Interviewer: The starting design is a 63-residue minibinder against a probable acetyltransferase from Bacillota.

The target sequence is: MIKQLVDPTDIRWPQVFDIWLSANIDAHKFIDASYWKEAFPFVKEMLPQAIVYVYEENQEILGFVGLEENNIAGIFVKNNAQGKGIGKQMLKKIKGKYDKLSLSVYVENRRALNFYIKEGFEVVSELIDETGHLEKTMDWKKDSF

The binder starts as: MFDFFKPEDLPNMSPREAKRALRQSPNPFEVIKEILESMKSYDPETVRRYRRNIIYFLMRTSI

The predicted pose of the binder on its target:
């Protein structure tokens, strides 16, 4: 159900790429879609080189998480599969593999921000990026007690 | 094009530092394009550090 997509020539990569684009456009309507479309060619080139775990049902990818070391580059759920706990399931698997995690999220993406707060992430910094929008960096640490 | 930081410094930055540097560039996608072409000649560890920082910049979380 959740597994790593390792082979950069895997035929399932186009599904991952499509989720990346559509999920970002839908979740970040405060940013022009052209920003995500400009980034897309680079994402298609770079993402197969990252650590990528996919949530798959019946040969369909419904979500994925991308990582570099302990940095969550993103957690993405297909628009028609949201609200089914897929993000939490993927994050639970990742929490089992790492003692600490870090990520960034736009404040205006209220759903994602609230999700990470519920999942035990804490805000550690913020910046306004090139899109003009406020982004928070959040950390999670496994309990040492 | 690279007036805001030296691209050769990127692999020595943390992902947070690299993200801030790229966010301050007027043309981050042009910077990334130049880096991707030049890093073919670098050692594997340097390539890994570039890739780590570029991927972290490119991706955004959305649930």
């Amino acid at each position: 159900m959740i597994k790593q997509l390792v082979d950069p020539t895997d035929i399932r990569w186009p599904q991952v790429f499509d989720i990346w684009l559509s999920a970002n456009i839908d979740a970040h309507k405060f940013i022009d879609a052209s920003y995500w479309k400009e980034a897309f060619p680079f994402v298609k080139e770079m993402l197969p080189q990252a650590i990528v775990y996919v949530y798959e049902e019946n040969q369909e990818i419904l979500g994925f998480v991308g990582l570099e070391e302990n940095n969550i580059a993103g957690i993405f759920v297909k628009n028609n599969a949201q609200g089914k706990g897929i993000g939490k399931q993927m994050l639970k698997k990742i929490k089992g593999k790492y003692d600490k995690l870090s990520l960034s999220v736009y404040v205006e993406n209220r759903r994602a921000l609230n999700f990470y707060i519920k999942e035990g992430f804490e805000v550690v910094s913020e910046l306004i990026d090139e899109t003009g929008h406020l982004e928070k960096t959040m950390d999670w640490k496994k309990d040492s007690f | 094009m690279f007036d805001f930081f030296k691209p050769e410094d990127l692999p020595n930055m943390s992902p947070r530092e690299a993200k801030r540097a790229l966010r301050q560039s007027p043309n981050p996608f042009e910077v990334i394009k130049e880096i991707l072409e030049s890093m073919k000649s670098y050692d594997p560890e340097t390539v890994r550090r570039y890739r780590r920082n570029i991927i972290y910049f490119l991706m955004r979380t959305s649930i």

How does it sit?

Designer: Its second helix faces the target's S102, S104 and the acidic D129, E130 and E135. Its third and fourth helices cover the target's F42 and M46, and its tail, residues 60 to 63, reaches toward the target's W36, I75 and Y116. All structures here, and all verdicts on whether binding rises, falls or holds, are computed rather than measured.

Interviewer: The first mutation is R23S. What does that arginine touch?

Designer: It forms salt bridges with the target's D129, E130 and E135. With serine, the modelled interaction gets stronger, and this becomes the parent sequence for what follows. S23 rests against D129 and makes a backbone hydrogen bond with E130. A small residue may let the chains approach more closely.

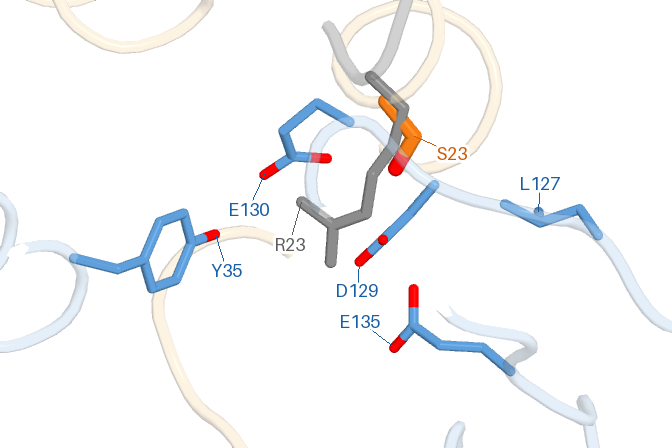
R23S near target D129, E130 and E135, with the old side chain gray, the new one orange and target residues blue. Here and below, any dashes link polar atoms that lie close in one sampled model; the description keeps to bonds found in a majority of the models.

Interviewer: What about R60K, in the tail?

Designer: R60 packs on the target's W36 and Y106, hydrogen-bonds to Y35 and Y106, and pairs with the same acidic cluster. The modelled interaction is essentially unchanged, so arginine stays. Lysine loses the Y35 bond but keeps the packing and salt bridges, and adds a backbone bond to target A73.

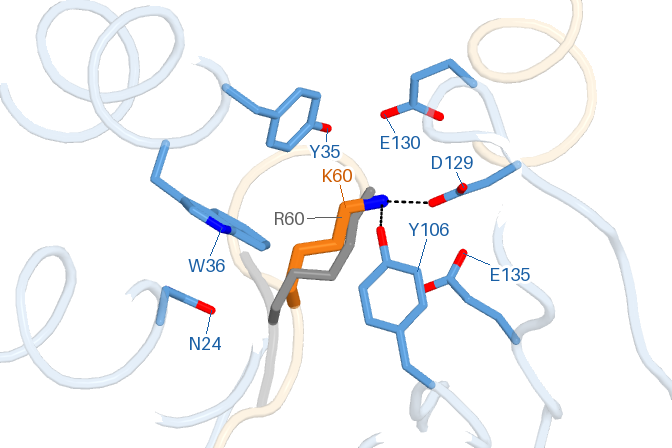
R60K among target Y35, W36, Y106, D129, E130 and E135.

Interviewer: And R16H together with T61Q?

Designer: R16 contacts the target's S102, T137 and D139, while T61 leans on its Y116. The pair strengthens the modelled interaction, and both are kept. H16 hydrogen-bonds to target N71 and S102. Q61 bonds to Y116 and the target backbone at I72, A73, I75 and S104. Glutamine's longer reach and its amide plausibly suit those backbone groups, though the credit cannot be divided between the mutations.

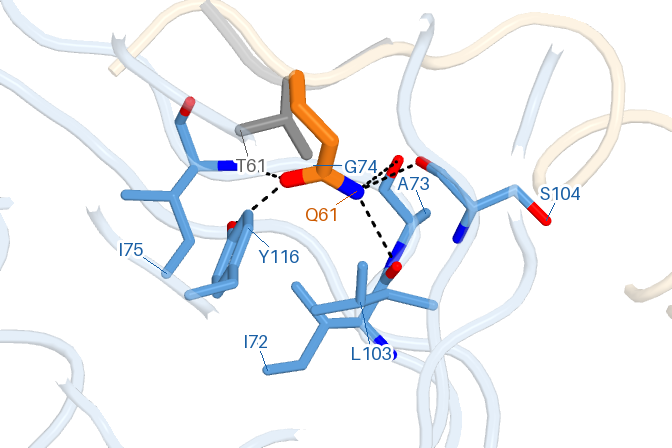
T61Q beside target I72, A73, I75, S104 and Y116.

Interviewer: What does R60K do in this new parent sequence?

Designer: Here R60 still contacts the target's Y35, W36 and Y106, with salt bridges to D129 and E130. This time the modelled interaction gets stronger, and lysine is adopted. K60 packs on W36 and Y106 and pairs with D129 and E135, while binder S62 gains a bond to target N109. Perhaps the slimmer side chain fits better next to the binder's new Q61.

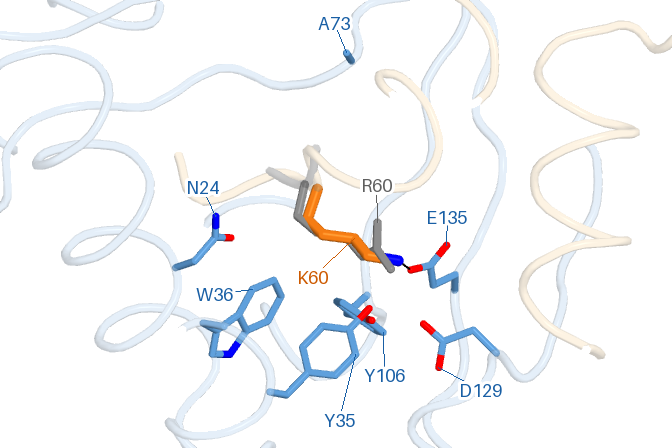
R60K with target W36, Y106, D129 and E135.

Interviewer: How does the same swap fare as R51K?

Designer: R51 lies against the target's M46 and Q49. The modelled interaction holds level, and the parent sequence stands. Lysine keeps both contacts and adds a hydrogen bond to Q49, so either long, basic residue seems to serve.

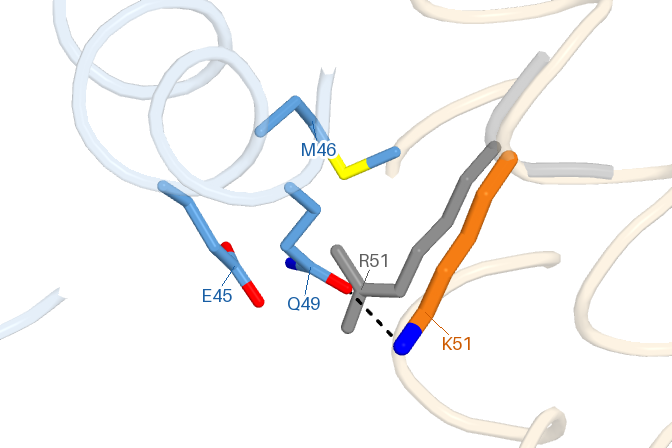
R51K near target E45, M46 and Q49.

Interviewer: The next step combines M59L and S62A.

Designer: M59 nestles among the target's W20, L47, F64, A73 and F76. S62 touches its A23 and F76 and bonds through the backbone to I75 and N109. There is no real change in the modelled interaction, and neither is kept. Leucine fills much the same hydrophobic pocket, trading F64 for V43, and alanine retains the I75 bond, though not the N109 one.

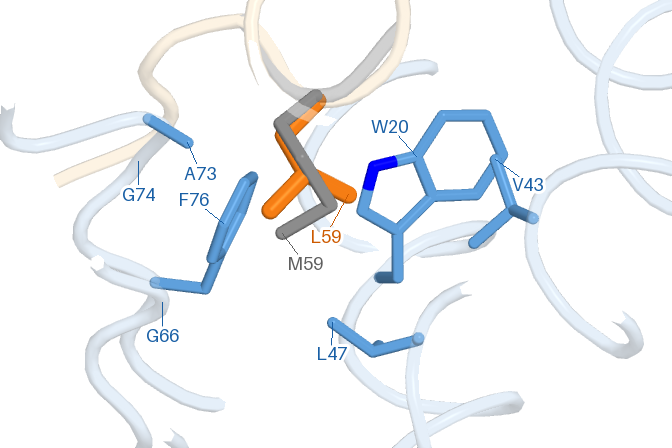
M59L among target W20, V43, L47, A73 and F76.

Interviewer: What happens with K19N?

Designer: K19 packs on the target's S104 and forms a salt bridge with E135. The modelled interaction gets weaker, so lysine remains. Asparagine manages only a hydrogen bond to E135, and binder K60 loses its salt bridge to target D129. This acidic patch probably prefers a long, positive side chain here.

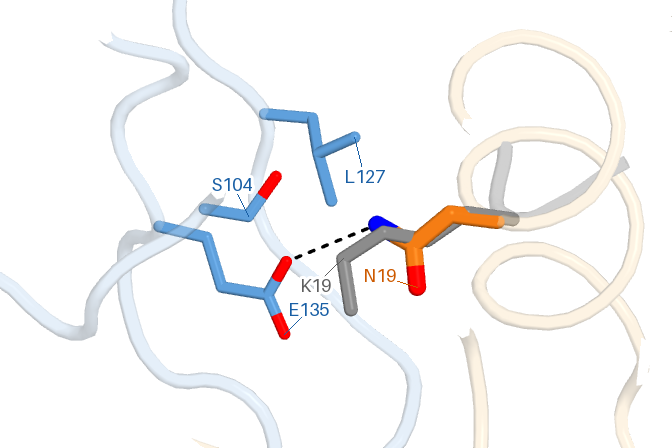
K19N near target S104, L127 and E135.

Interviewer: And I55T, on the fourth helix?

Designer: I55 touches the target's M46, A50 and E68. The modelled interaction stays about the same, and the mutation is set aside. Threonine keeps only the E68 contact, while binder R51 finds a salt bridge to target E45. The extra hydrophobic contact seems dispensable.

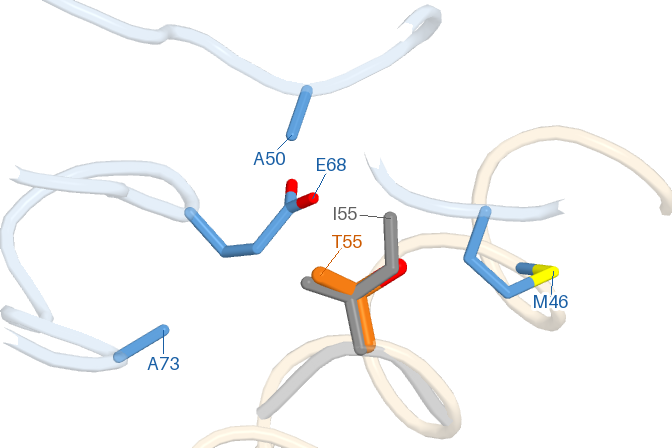
I55T beside target M46, A50 and E68.

Interviewer: Now F29L, L36Q, M59Q and K60Q come together.

Designer: F29 covers the target's Y35, E38, A39 and F42, and L36 its F42 and M46. M59 occupies the hydrophobic pocket, and K60 pairs with the acidic cluster. The modelled interaction becomes much weaker, and the set is dropped. L29 loses target Y35, Q36 adds a bond to E45, Q59 keeps only L47 and A73, and Q60 has no salt bridges. A polar group in the pocket and the lost charge are plausible causes, but neither is isolated.

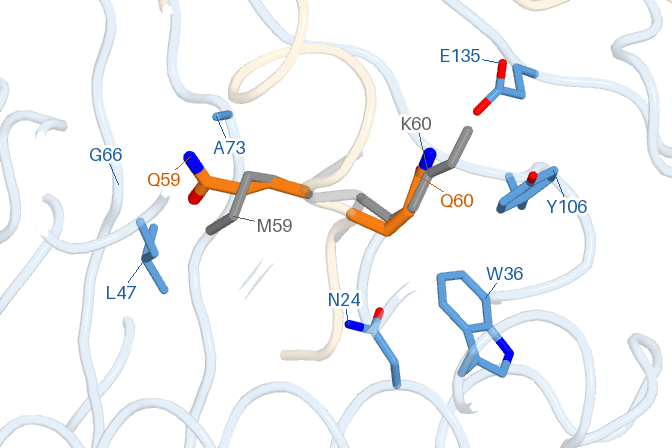
K60Q and M59Q with target W36, L47, A73, Y106 and E135.

Interviewer: What about R20K, P28K, R52M and S62A?

Designer: On the target, R20 bonds to the E126 backbone and packs on L127, P28 touches E130, and R52 forms a salt bridge with E69. S62 lies by A23, I75 and F76. Together they weaken the modelled interaction sharply, and none is retained. K20 has no lasting contact, K28 still touches E130, and M52 packs without the salt bridge. A62 gains a backbone bond to target V77, while binder I63 loses its bond to I75. The lost arginine contacts may matter, but the blame cannot be assigned.

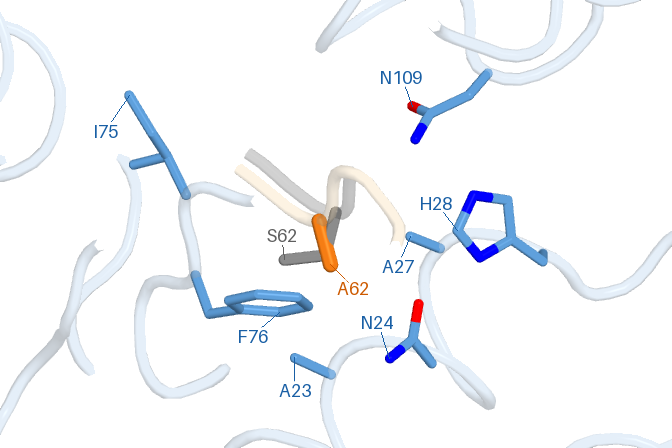
S62A near target A23, I75, F76 and N109.

Interviewer: Then R20E with I63V?

Designer: R20 holds the target's E126 and L127, as before. I63 packs on its I75, A112 and F115. The modelled interaction weakens, so the parent sequence is unchanged. E20 merely grazes L127. V63 keeps I75 and F115, trades A112 for Y116 and bonds to R111. A negative charge near the target's acidic residues could be unhelpful, though this pair cannot establish that.

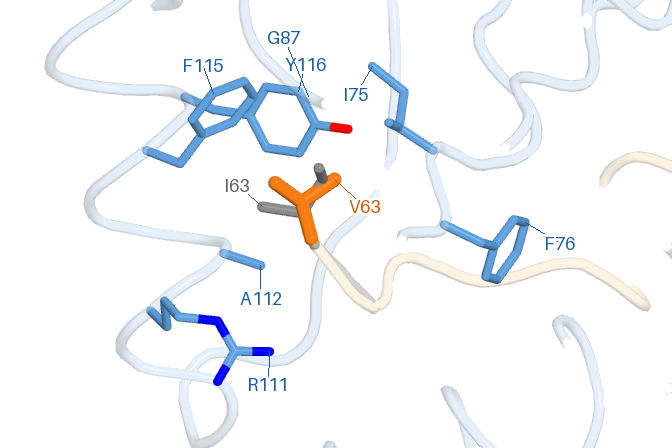
I63V among target I75, R111, A112, F115 and Y116.

Interviewer: What does K60L do on its own?

Designer: K60 lies on the target's W36 and Y106, its charge meeting D129 and E135. With leucine the modelled interaction gets far weaker, and lysine stays. The aromatic packing survives, but the salt bridges vanish, and binder Q61 loses its bonds to target I72 and A73. Hydrophobic contact alone apparently cannot replace the charge.

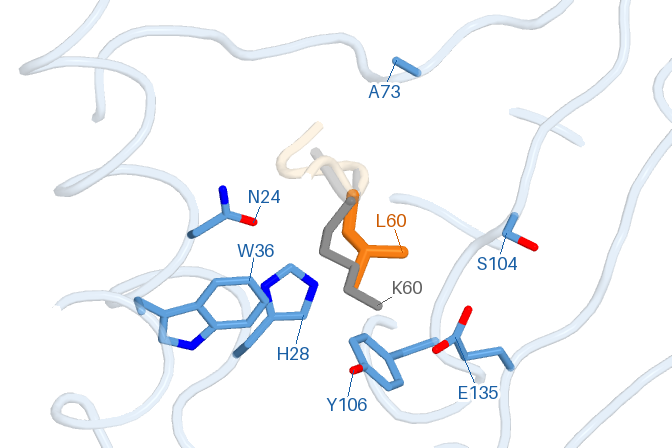
K60L with target W36, Y106 and E135.

Interviewer: And K60S?

Designer: It replaces that same lysine, with its aromatic packing and salt bridges. The modelled interaction is weaker, though the drop is smaller than with leucine, and it is not adopted. Serine also lacks the salt bridges, but touches target W36 and hydrogen-bonds to H28 and the A73 backbone, which may partly compensate.

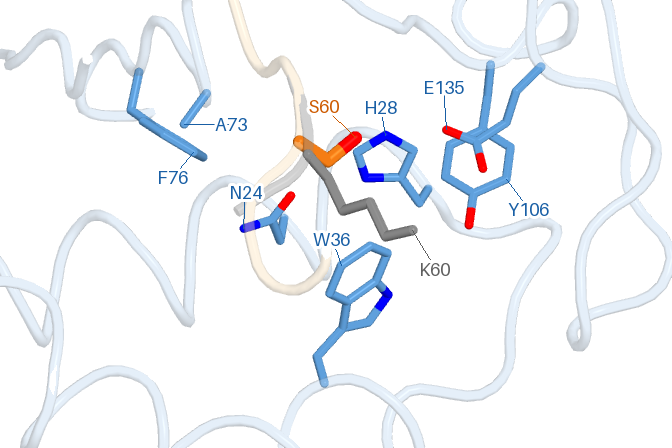
K60S near target H28, W36, A73 and Y106.

Interviewer: How about R52N?

Designer: R52 packs along the target's E68 and E69 and pairs with E69. Asparagine makes the modelled interaction weaker, so arginine is retained. N52 hydrogen-bonds to E68 but loses E69, and binder R48 loses its salt bridge to E69 too. Reach and positive charge both seem useful beside these glutamates.

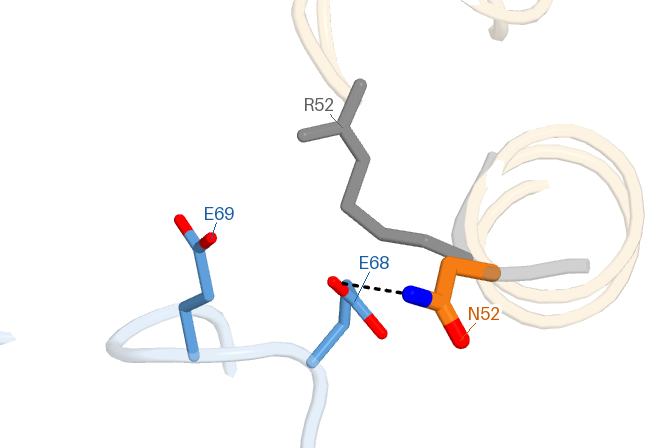
R52N beside target E68 and E69.

Interviewer: The next step joins I55T, Y56F, M59L and I63V.

Designer: Y56 packs on the target's N71 and A73 and hydrogen-bonds to S104. I55 touches target M46, A50 and E68, M59 fills the W20 pocket, and I63 meets I75, A112 and F115. The modelled interaction gets stronger, and all are carried forward. On the target, T55 keeps E68, F56 gives up S104 but adds I72, L59 adds V43 and backbone bonds to W20 and N24, and V63 bonds to R111. Binder R51 also pairs with target E45. These slightly smaller residues may settle better together, but no single one earns the credit.

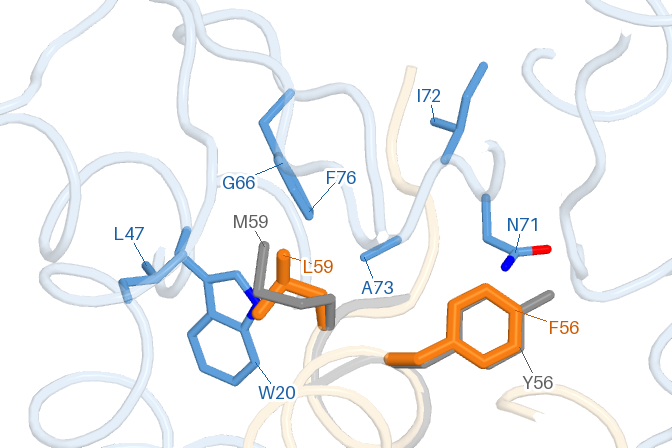
M59L and Y56F with target W20, L47, N71, I72 and A73.

Interviewer: What about P15V, R20E, Q24R and S62A?

Designer: P15 touches the target's N71, R20 now only its L127, and S62 its A23, I75 and F76. Q24 has no stable partner. The modelled interaction is much as before, and the parent sequence stands. V15 keeps N71, E20 hardly reaches L127, and R24 remains unengaged. A62 adds a backbone bond to target V77, while binder H16 loses its bond to N71. Gains and losses may cancel, and R20E is evidently tolerable in this combination.

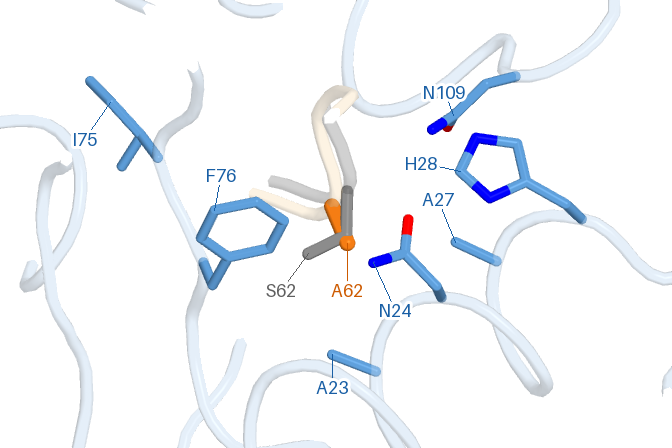
S62A beside target A23, I75 and F76.

Interviewer: And S25D with F56Y?

Designer: S25 only brushes the target's E130, and F56 packs on its N71, I72 and A73. The modelled interaction holds steady, so neither is taken up. D25 stays marginal, while tyrosine keeps the packing and restores a bond to the target's S104 backbone. The ring seems to matter more than the hydroxyl.

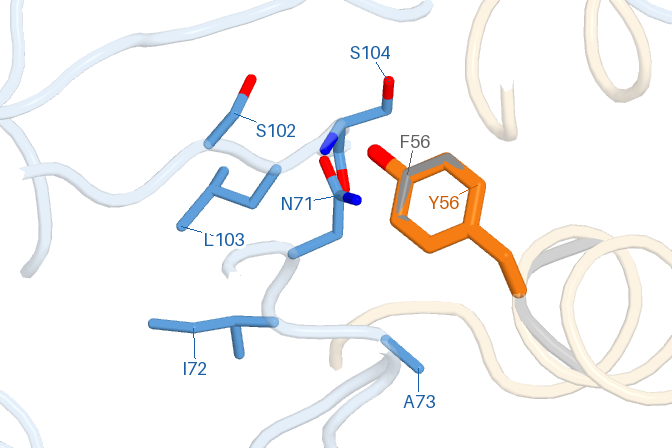
F56Y near target N71, I72, A73 and S104.

Interviewer: What does K33R change?

Designer: K33 lies against the target's F42. No clear shift appears in the modelled interaction, and lysine stays. Arginine makes the same contact, probably because either side chain can lay its hydrocarbon portion on the ring.

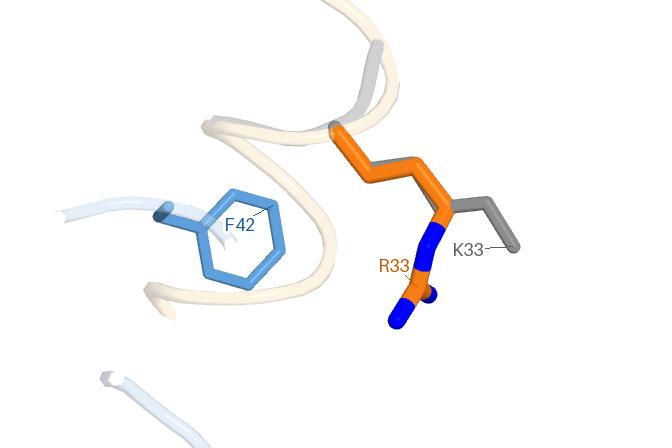
K33R against target F42.

Interviewer: Which design comes out best overall?

Designer: The one carrying R16H, R23S, I55T, Y56F, M59L, K60 in place of R60, T61Q and I63V. Its modelled interaction is far stronger than the starting design's, and its interface is confidently predicted.

Its sequence is: MFDFFKPEDLPNMSPHEAKRALSQSPNPFEVIKEILESMKSYDPETVRRYRRNITFFLLKQSV

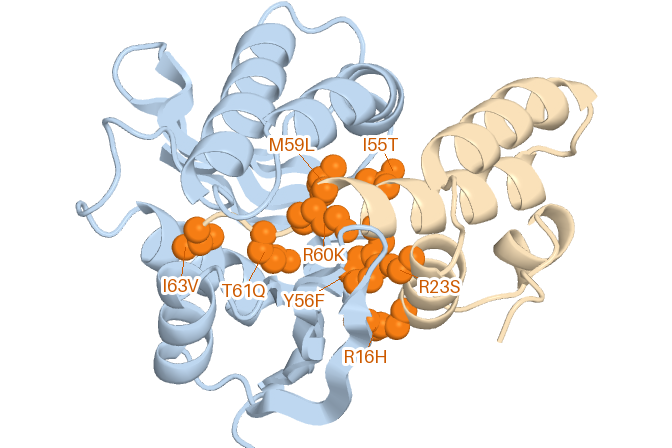
The final complex, with the target pale blue, the binder pale orange and side chains that differ from the start as orange spheres.

Interviewer: So what does this target want from a binder?

Designer: The predictions favor long, positive side chains at binder positions 19, 52 and 60, facing the target's E135, E69 and D129. Lysine at 60 also packs on target W36 and Y106. Charge does not help everywhere, since serine outperforms arginine at 23.

They also favor glutamine at 61, alongside histidine at 16, with the tail bonded to the target backbone around I75. The best design has an aromatic ring at binder position 56, leucine at 59 in the target's W20 pocket, a branched hydrophobic residue at 63, and F29, I32, L36 and L58 covering target F42, though these are not tested singly. Binder positions 33 and 51 accept lysine or arginine, and 55 tolerates threonine. The predictions argue against short or neutral replacements at 19, 52 and especially 60, and more tentatively against a polar residue at 59.